Substitutions in a minibinder against a Brachyspira DUF5678 protein

The target was a DUF5678 domain-containing protein from Brachyspira.

Target sequence: MNEPTLEEVQKEIDKNYDFFLKELPNIINLYNNKYALLKNAEIIDYFDTMDDAIKYAKIRFEDGLYSIQKVNETPVSLGYIGSFLNA

Starting binder: SRREKEREFLEALIEYVDLKEELIEAQEAGDKEAVRELEEELEEVKEELAEIAKELNSDFGKALVERFVFQVNMASPKQLREIKRQLKEMKKNV

Structure prediction before any mutation:
């Protein structure tokens, strides 16, 4: 399955964001202003830029199911836009 | 090209956020004429977003735009600034 469905992408992003919000208190002081790459409700790694995270995710995850979340005090969920543009 | 459409889409998303920020300011100022004008501009940009998103993906584009509009309508001023900052970062990477 090389291209996820609309529903699969949206569900992945939403569950990753929910997990991210839960973990934010634990990671904010260490990774503030970094970009977290998430897959399957887990944080895979942190990157200095959105571009670095996208490059890694495109190579690592052939199924296209992942999300990238900026670590900051006022998080917003924009992973669905990034994935839309890269799908 | 696809890249040009992606950049155009991101520019329209940023414009939508800019207008929403202006709308909030107009509402706080009680400027009813500015509110009316900004609401019309927001609708025009939303239509532009729907058109571009459909060209990028005919099956998913409408749902994406509706989700974005909902998110912006629920966002605090601080969240709007963060949304705009991240959209600009995405645009740099296109």
């Amino acid at each position: 399955m090389n291209e996820p469905t609309l529903e699969e992408v949206q569900k992945e992003i939403d569950k990753n964001y929910d997990f991210f919000l839960k973990e934010l208190p634990n990671i904010i002081n260490l990774y503030n202003n970094k970009y977290a790459l998430l897959k399957n409700a887990e944080i895979i790694d942190y990157f200095d830029t959105m571009d670095d995270a996208i490059k890694y995710a495109k190579i690592r995850f052939e199924d296209g199911l992942y999300s990238i979340q900026k670590v900051n005090e006022t998080p917003v969920s924009l992973g669905y836009i990034g994935s839309f543009l890269n799908a | 090209s696809r890249r040009e459409k992606e950049r155009e889409f991101l520019e329209a998303l940023i414009e939508y956020v800019d207008l929403k920020e202006e709308l909030i300011e107009a509402q706080e100022a009680g400027d009813k004429e500015a509110v009316r004008e900004l609401e019309e501009e927001l609708e025009e940009v939303k239509e532009e977003l729907a058109e571009i998103a459909k060209e990028l993906n005919s099956d998913f584009g409408k749902a994406l735009v509706e989700r974005f509009v909902f998110q912006v309508n629920m966002a605090s001023p601080k969240q709007l600034r963060e949304i705009k900052r991240q959209l600009k970062e995405m645009k740099k990477n296109v």

All structures were computed, and every change in binding described here came from a model's assessment of the interface rather than from an experiment.

Step 1, F60→G, was predicted to be neutral, and the starting design stayed the running best. In the binder's third helix, F60 had packed against target L6 and F84. Glycine, with no side chain, hardly reached either, but binder A53 came into contact with target F84, which may have offset the loss.

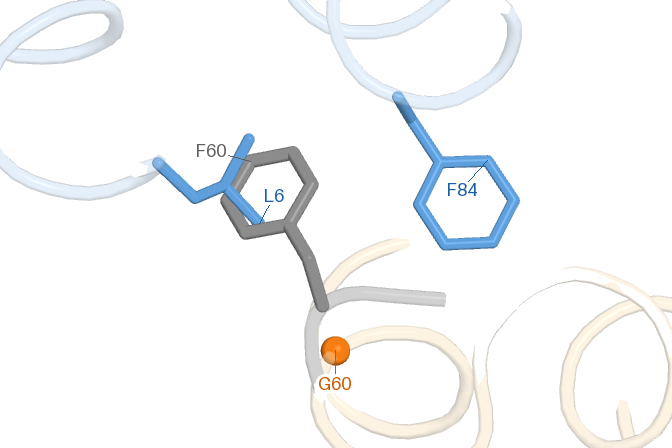
F60→G near target L6 and F84, with the old side chain in gray, the new residue in orange and the target in blue. These views use one predicted model apiece and draw its polar contacts as dashes; the text counts only contacts that most of the models share.

Step 2, F68→Y + Q79→L, was predicted to be strongly deleterious. Binder F68, in the third helix, had rested on target Y80 and I81, and Q79, in the fourth, on target T74 and V76. The variant could not be placed reliably on the target. A hydroxyl might be awkward in that hydrophobic patch, but either substitution could have been responsible.

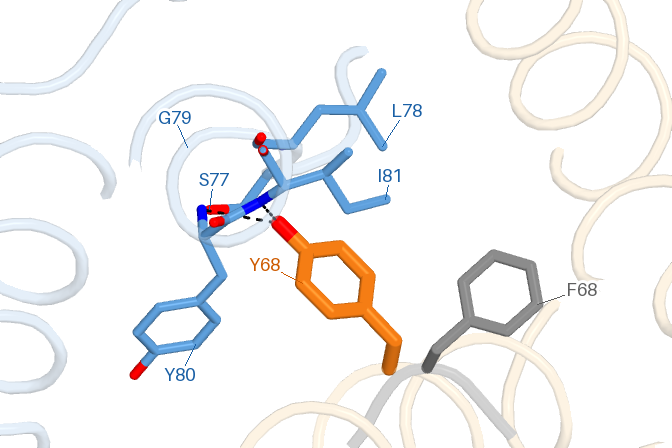
F68→Y beside target S77, L78, G79, Y80 and I81.

Step 3 tried Q86→K, with a strongly deleterious predicted effect. In the binder's fourth helix, Q86 had lain against target K70 and L78. Lysine kept only the L78 contact, and binder E82 lost its hydrogen bond to target N72. Repulsion from the positively charged target K70 was a plausible cause.

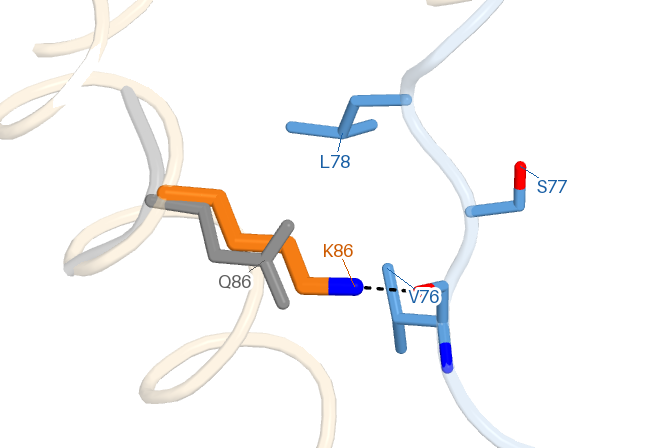
Q86→K near target V76, S77 and L78, with the old binder laid onto the new pose.

For step 4, L10→Y + E82→K, the prediction was strongly deleterious. Binder L10, in the first helix, had touched target L85, while E82, in the fourth, had hydrogen-bonded to target N72 and packed on V76. No dependable binding mode emerged. The charge reversal near target K70 may have hurt, as may the bulkier tyrosine.

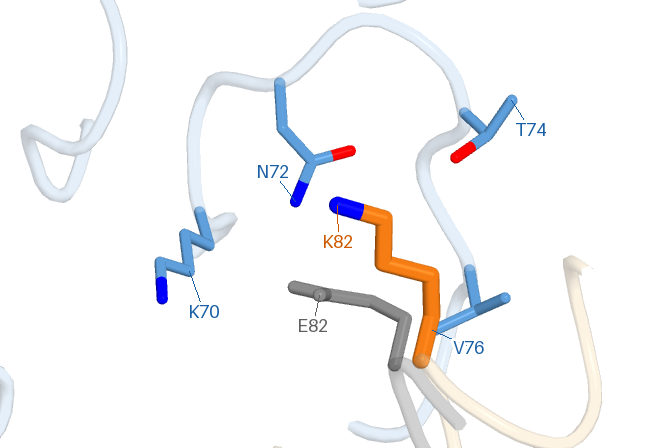
E82→K with target K70, N72, T74 and V76.

Step 5, R2→V + R67→W, was predicted to be deleterious. Binder R2 had only grazed target F84 and L85, and valine made no lasting contact. In the third helix, R67 had formed a salt bridge with target D14 and leaned on Y80. Tryptophan gave up the bridge and spread across target S77, L78, Y80 and I81, while binder Q71 lost its hydrogen bonds to target Y80 and the S77 backbone. The extra packing, and a new hydrogen bond from binder Q79 to the target P75 backbone, apparently did not cover the losses.

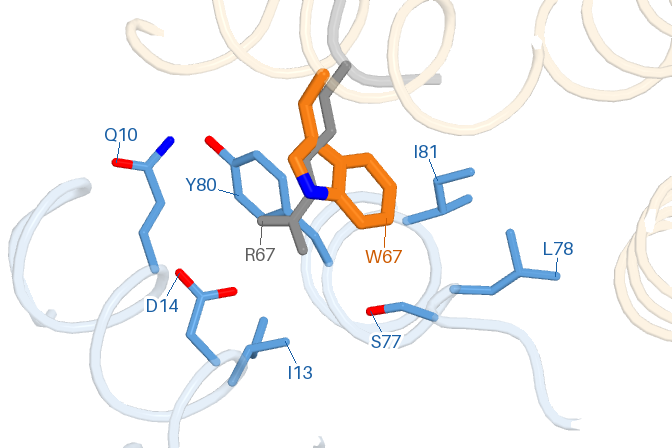
R67→W among target D14, S77, L78, Y80 and I81.

In step 6, L13→I + Q86→K was predicted to be highly deleterious. Binder L13, in the first helix, had packed on target I81, and Q86 on target K70 and L78, but the variant had no trustworthy pose. Since Q86→K had been damaging alone, the result said little about isoleucine.

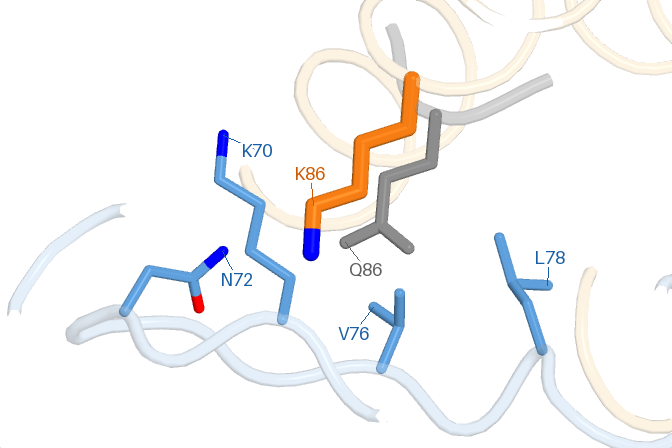
Q86→K near target K70, N72, V76 and L78, with the variant laid onto the earlier pose.

Step 7, E6→K + I24→V, was predicted to be beneficial and became the running best. Both positions lay in the binder's first helix. E6 had simply packed against target L85, and lysine kept that contact while adding a hydrogen bond to the L85 backbone. Its amine can donate to a carbonyl, which a carboxylate cannot. Position 24 made no stable target contact before or after, so lysine seemed the likelier contributor, though it was not tested alone.

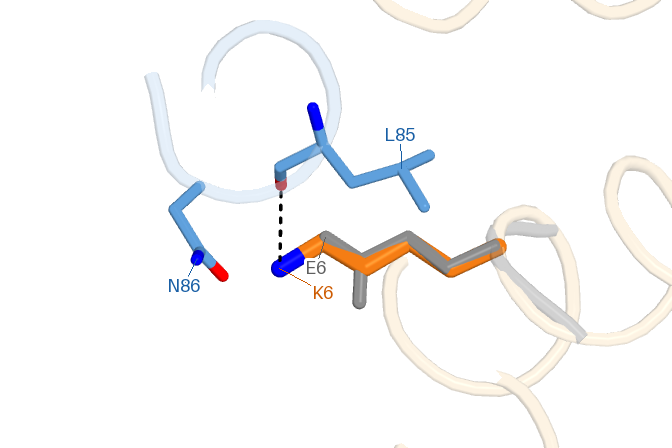
E6→K beside target L85 and N86, with the old binder laid onto the new pose.

Step 8 made R2→W + K6→V, a pair predicted to be deleterious. Binder R2 had brushed target A87, and tryptophan only brushed L85. Valine at position 6 still packed on target L85 but could not make the backbone hydrogen bond, and binder M90 lost touch with target L78. This fitted a useful role for the lysine's amine without isolating it.

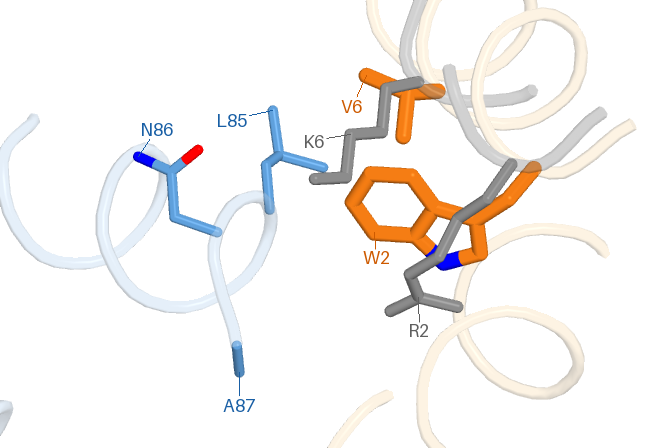
K6→V and R2→W near target L85, N86 and A87.

The prediction for step 9, F60→Y + R67→N, was strongly deleterious. Tyrosine kept binder position 60 on target L6 but lost F84. Asparagine, short and uncharged, still touched target Y80 but had no salt bridge to D14. Binder E89 gained a hydrogen bond to target Y35, and binder R85 moved away from the like-charged target K70, yet neither rescued the pair. Glycine had been tolerated at 60, so the lost bridge or a poorly accommodated hydroxyl seemed likelier causes than lost packing.

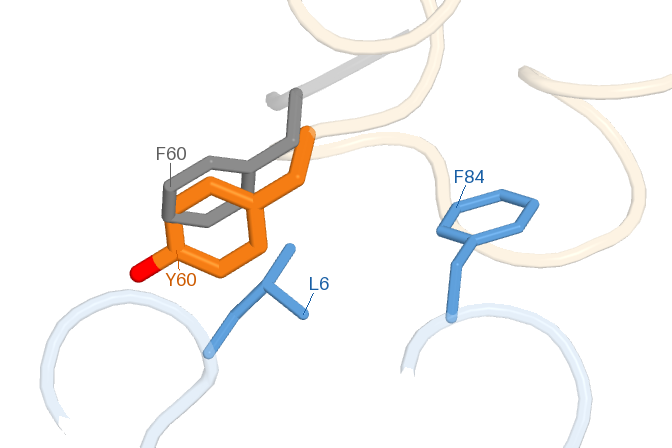
F60→Y with target L6 and F84.

Step 10, F68→M, was predicted to be beneficial, and it joined K6 and V24 in the running best. The phenylalanine had packed on target I81, whereas methionine lay against L78. Binder F9 shifted from target F84 and L85 to I81, which binder L13 no longer touched. Binder F60 now packed on target Y80 and hydrogen-bonded to it through its own backbone. Swapping a rigid ring for a flexible hydrophobic chain may have let the third helix settle better around that tyrosine.

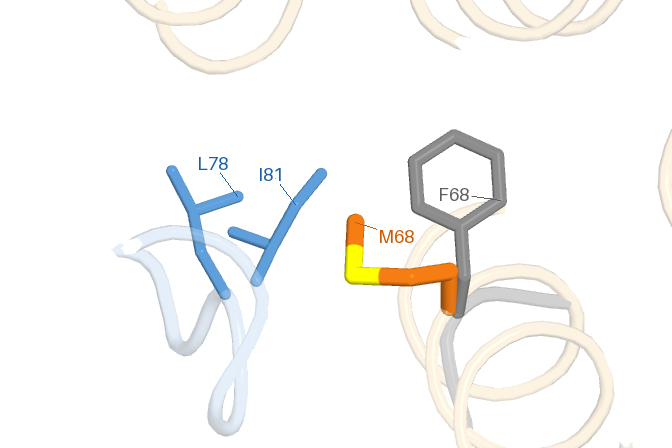
F68→M beside target L78 and I81, with the old binder laid onto the new pose.

Step 11, M74→F, came out strongly deleterious in the prediction. Neither residue at this third-helix position made steady contact with the target. However, binder F9 left target I81, and target Y80 traded its packing and backbone hydrogen bond with binder F60 for similar contacts with M68. The ring may have disturbed the binder's own packing and so shifted the interface.

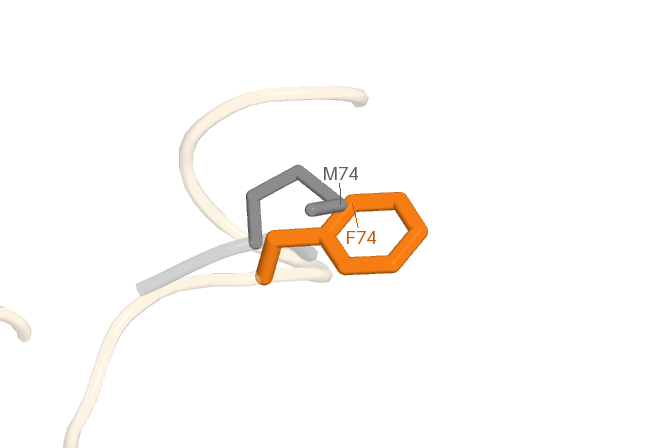
M74→F, with no target residue close enough to draw.

Q27→L, in step 12, was predicted to be strongly deleterious. This position in the binder's first helix had no persistent target contact as either glutamine or leucine, and the contacts offered no explanation.

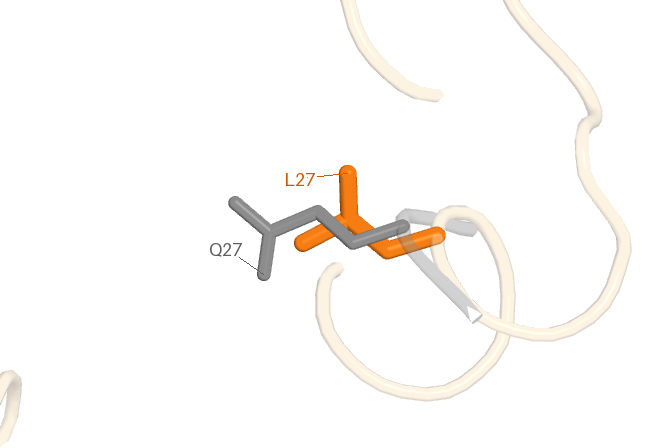
Q27→L, with no target residue near enough to show.

Step 13, L10→I + E82→D, had a deleterious predicted effect. Isoleucine touched target L85 as leucine had. Aspartate kept the hydrogen bond to target N72 and gained a salt bridge with K70, but the shorter chain lost glutamate's packing on T74 and V76. The backbones of binder F60 and L64 also lost their hydrogen bonds to target Y80. A new salt bridge thus did not guarantee a better interface.

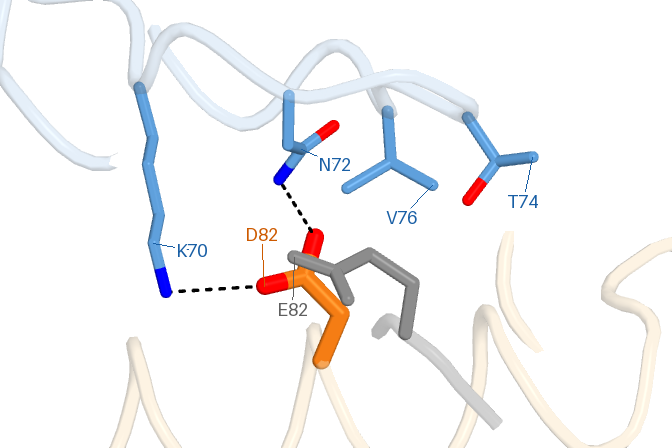
E82→D with target K70, N72, T74 and V76.

In step 14, K78→R + Q86→E was predicted to be severely deleterious. In the binder's fourth helix, K78 had packed on target T74, and Q86 on target K70 and L78. The model found no convincing pose for the variant. Glutamate might have been expected to suit target K70, so either position 86 needed more than charge matching or the arginine did the harm.

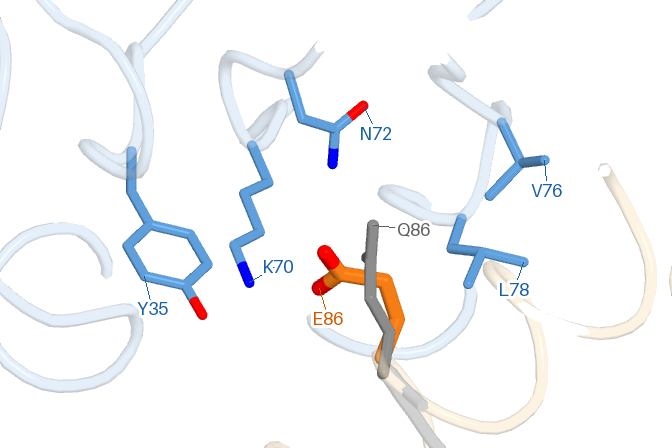
Q86→E near target Y35, K70, N72, V76 and L78.

Step 15, M74→F + Q86→K, was predicted to be strongly deleterious. Binder M74 had sat off the interface and Q86 against target K70 and L78, and the variant could not be docked with confidence. Each substitution had already been unfavorable alone.

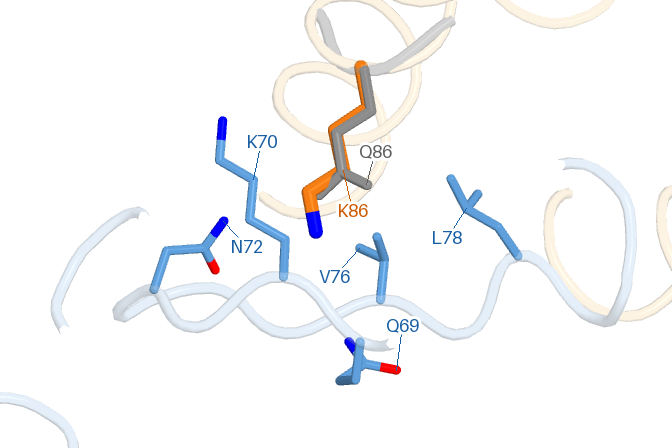
Q86→K near target Q69, K70, N72, V76 and L78, with the variant laid onto the earlier pose.

For step 16, R67→K + E82→F, the predicted effect was highly deleterious. Lysine preserved the salt bridge to target D14 and added contact with Y80. Phenylalanine packed on target K70, V76 and L78, but lost T74 and could not hydrogen-bond to N72. Binder F60 parted from target Y80, and binder F9 from target I81. Keeping the bridge was not enough, perhaps because position 82 needed its polar group.

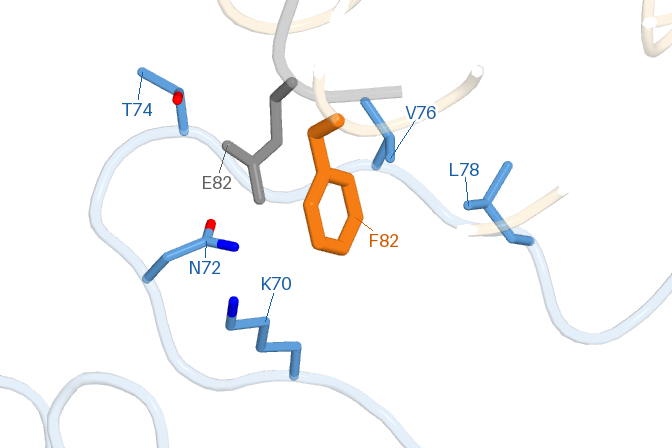
E82→F among target K70, N72, T74, V76 and L78.

Step 17, S76→T, was predicted to be strongly deleterious. Neither residue held a target contact from this loop between the binder's third and fourth helices. Even so, the backbone hydrogen bonds from binder F60 and L64 to target Y80 disappeared. Threonine's added methyl may have altered the turn and the alignment of the helices.

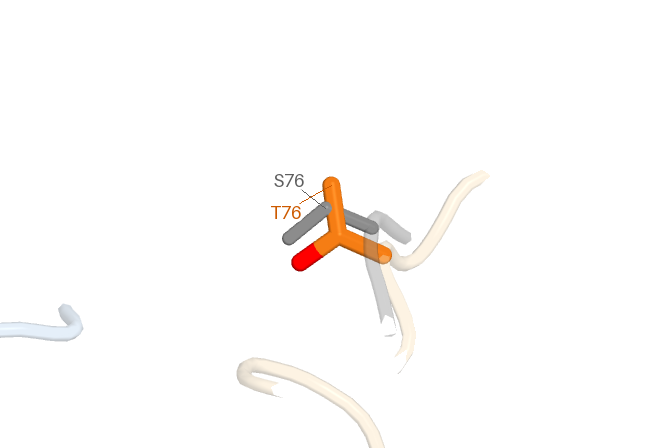
S76→T, with no target residue close enough to draw.

Step 18 tried L64→V, predicted to be strongly deleterious. In the binder's third helix, L64 had packed on target Y80, I81 and F84, with a backbone hydrogen bond to Y80. Valine lost I81 and that bond, and binder F60 lost its hold on target Y80, which bonded to the binder M68 backbone instead. Shorter and less suited to a helix, valine probably filled this site poorly.

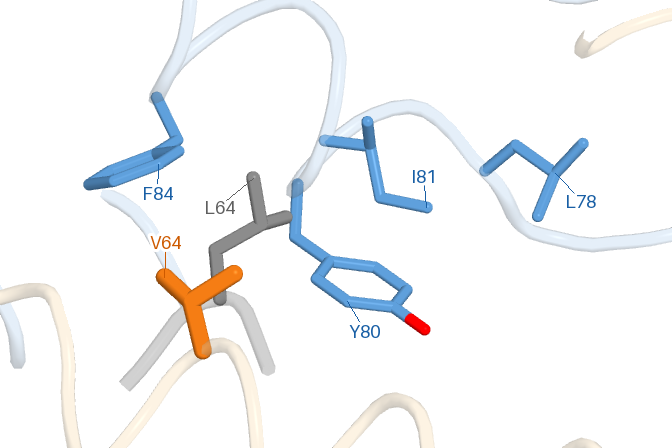
L64→V beside target L78, Y80, I81 and F84.

The best design overall came from step 10 and carried E6→K + I24→V + F68→M. It was predicted to bind far better than the start, with a confidently modelled interface.

Final binder: SRREKKREFLEALIEYVDLKEELVEAQEAGDKEAVRELEEELEEVKEELAEIAKELNSDFGKALVERMVFQVNMASPKQLREIKRQLKEMKKNV

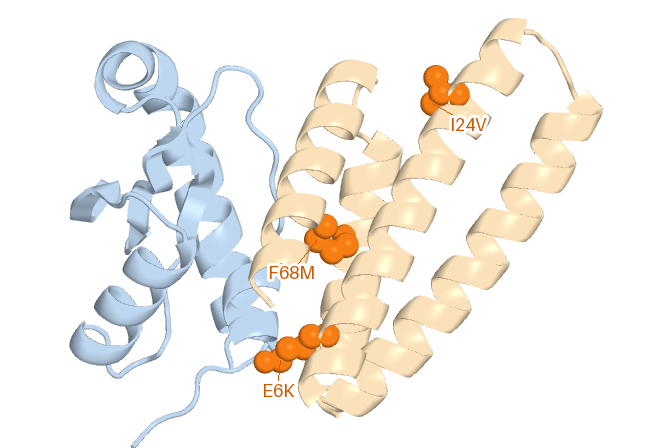
The final complex, with the target in pale blue, the binder in pale orange and the substituted side chains as orange spheres.

Overall, the predictions favored hydrophobic cover for target L78, Y80, I81, F84 and L85. Binder position 64 preferred leucine to valine and position 68 methionine to phenylalanine, supported by F9, L10, L56 and I83. Binder F60 tolerated glycine in the starting design, but the best design held target Y80 through the backbones of positions 60 and 64, an arrangement disrupted in several weaker variants.

Around that patch, the favored designs had a lysine at binder position 6 reaching the target L85 backbone, arginine at 67 pairing with target D14, glutamate at 82 bonding to target N72 while packing on T74 and V76, and neutral glutamine at 86 beside target K70 and L78. The evidence for 6, 67 and 82 came only from paired substitutions. The predictions argued against lysine at 86, against trading polar contacts for aromatic bulk, and against treating positions off the interface as free, since M74→F, Q27→L and S76→T were each predicted to be strongly deleterious alone.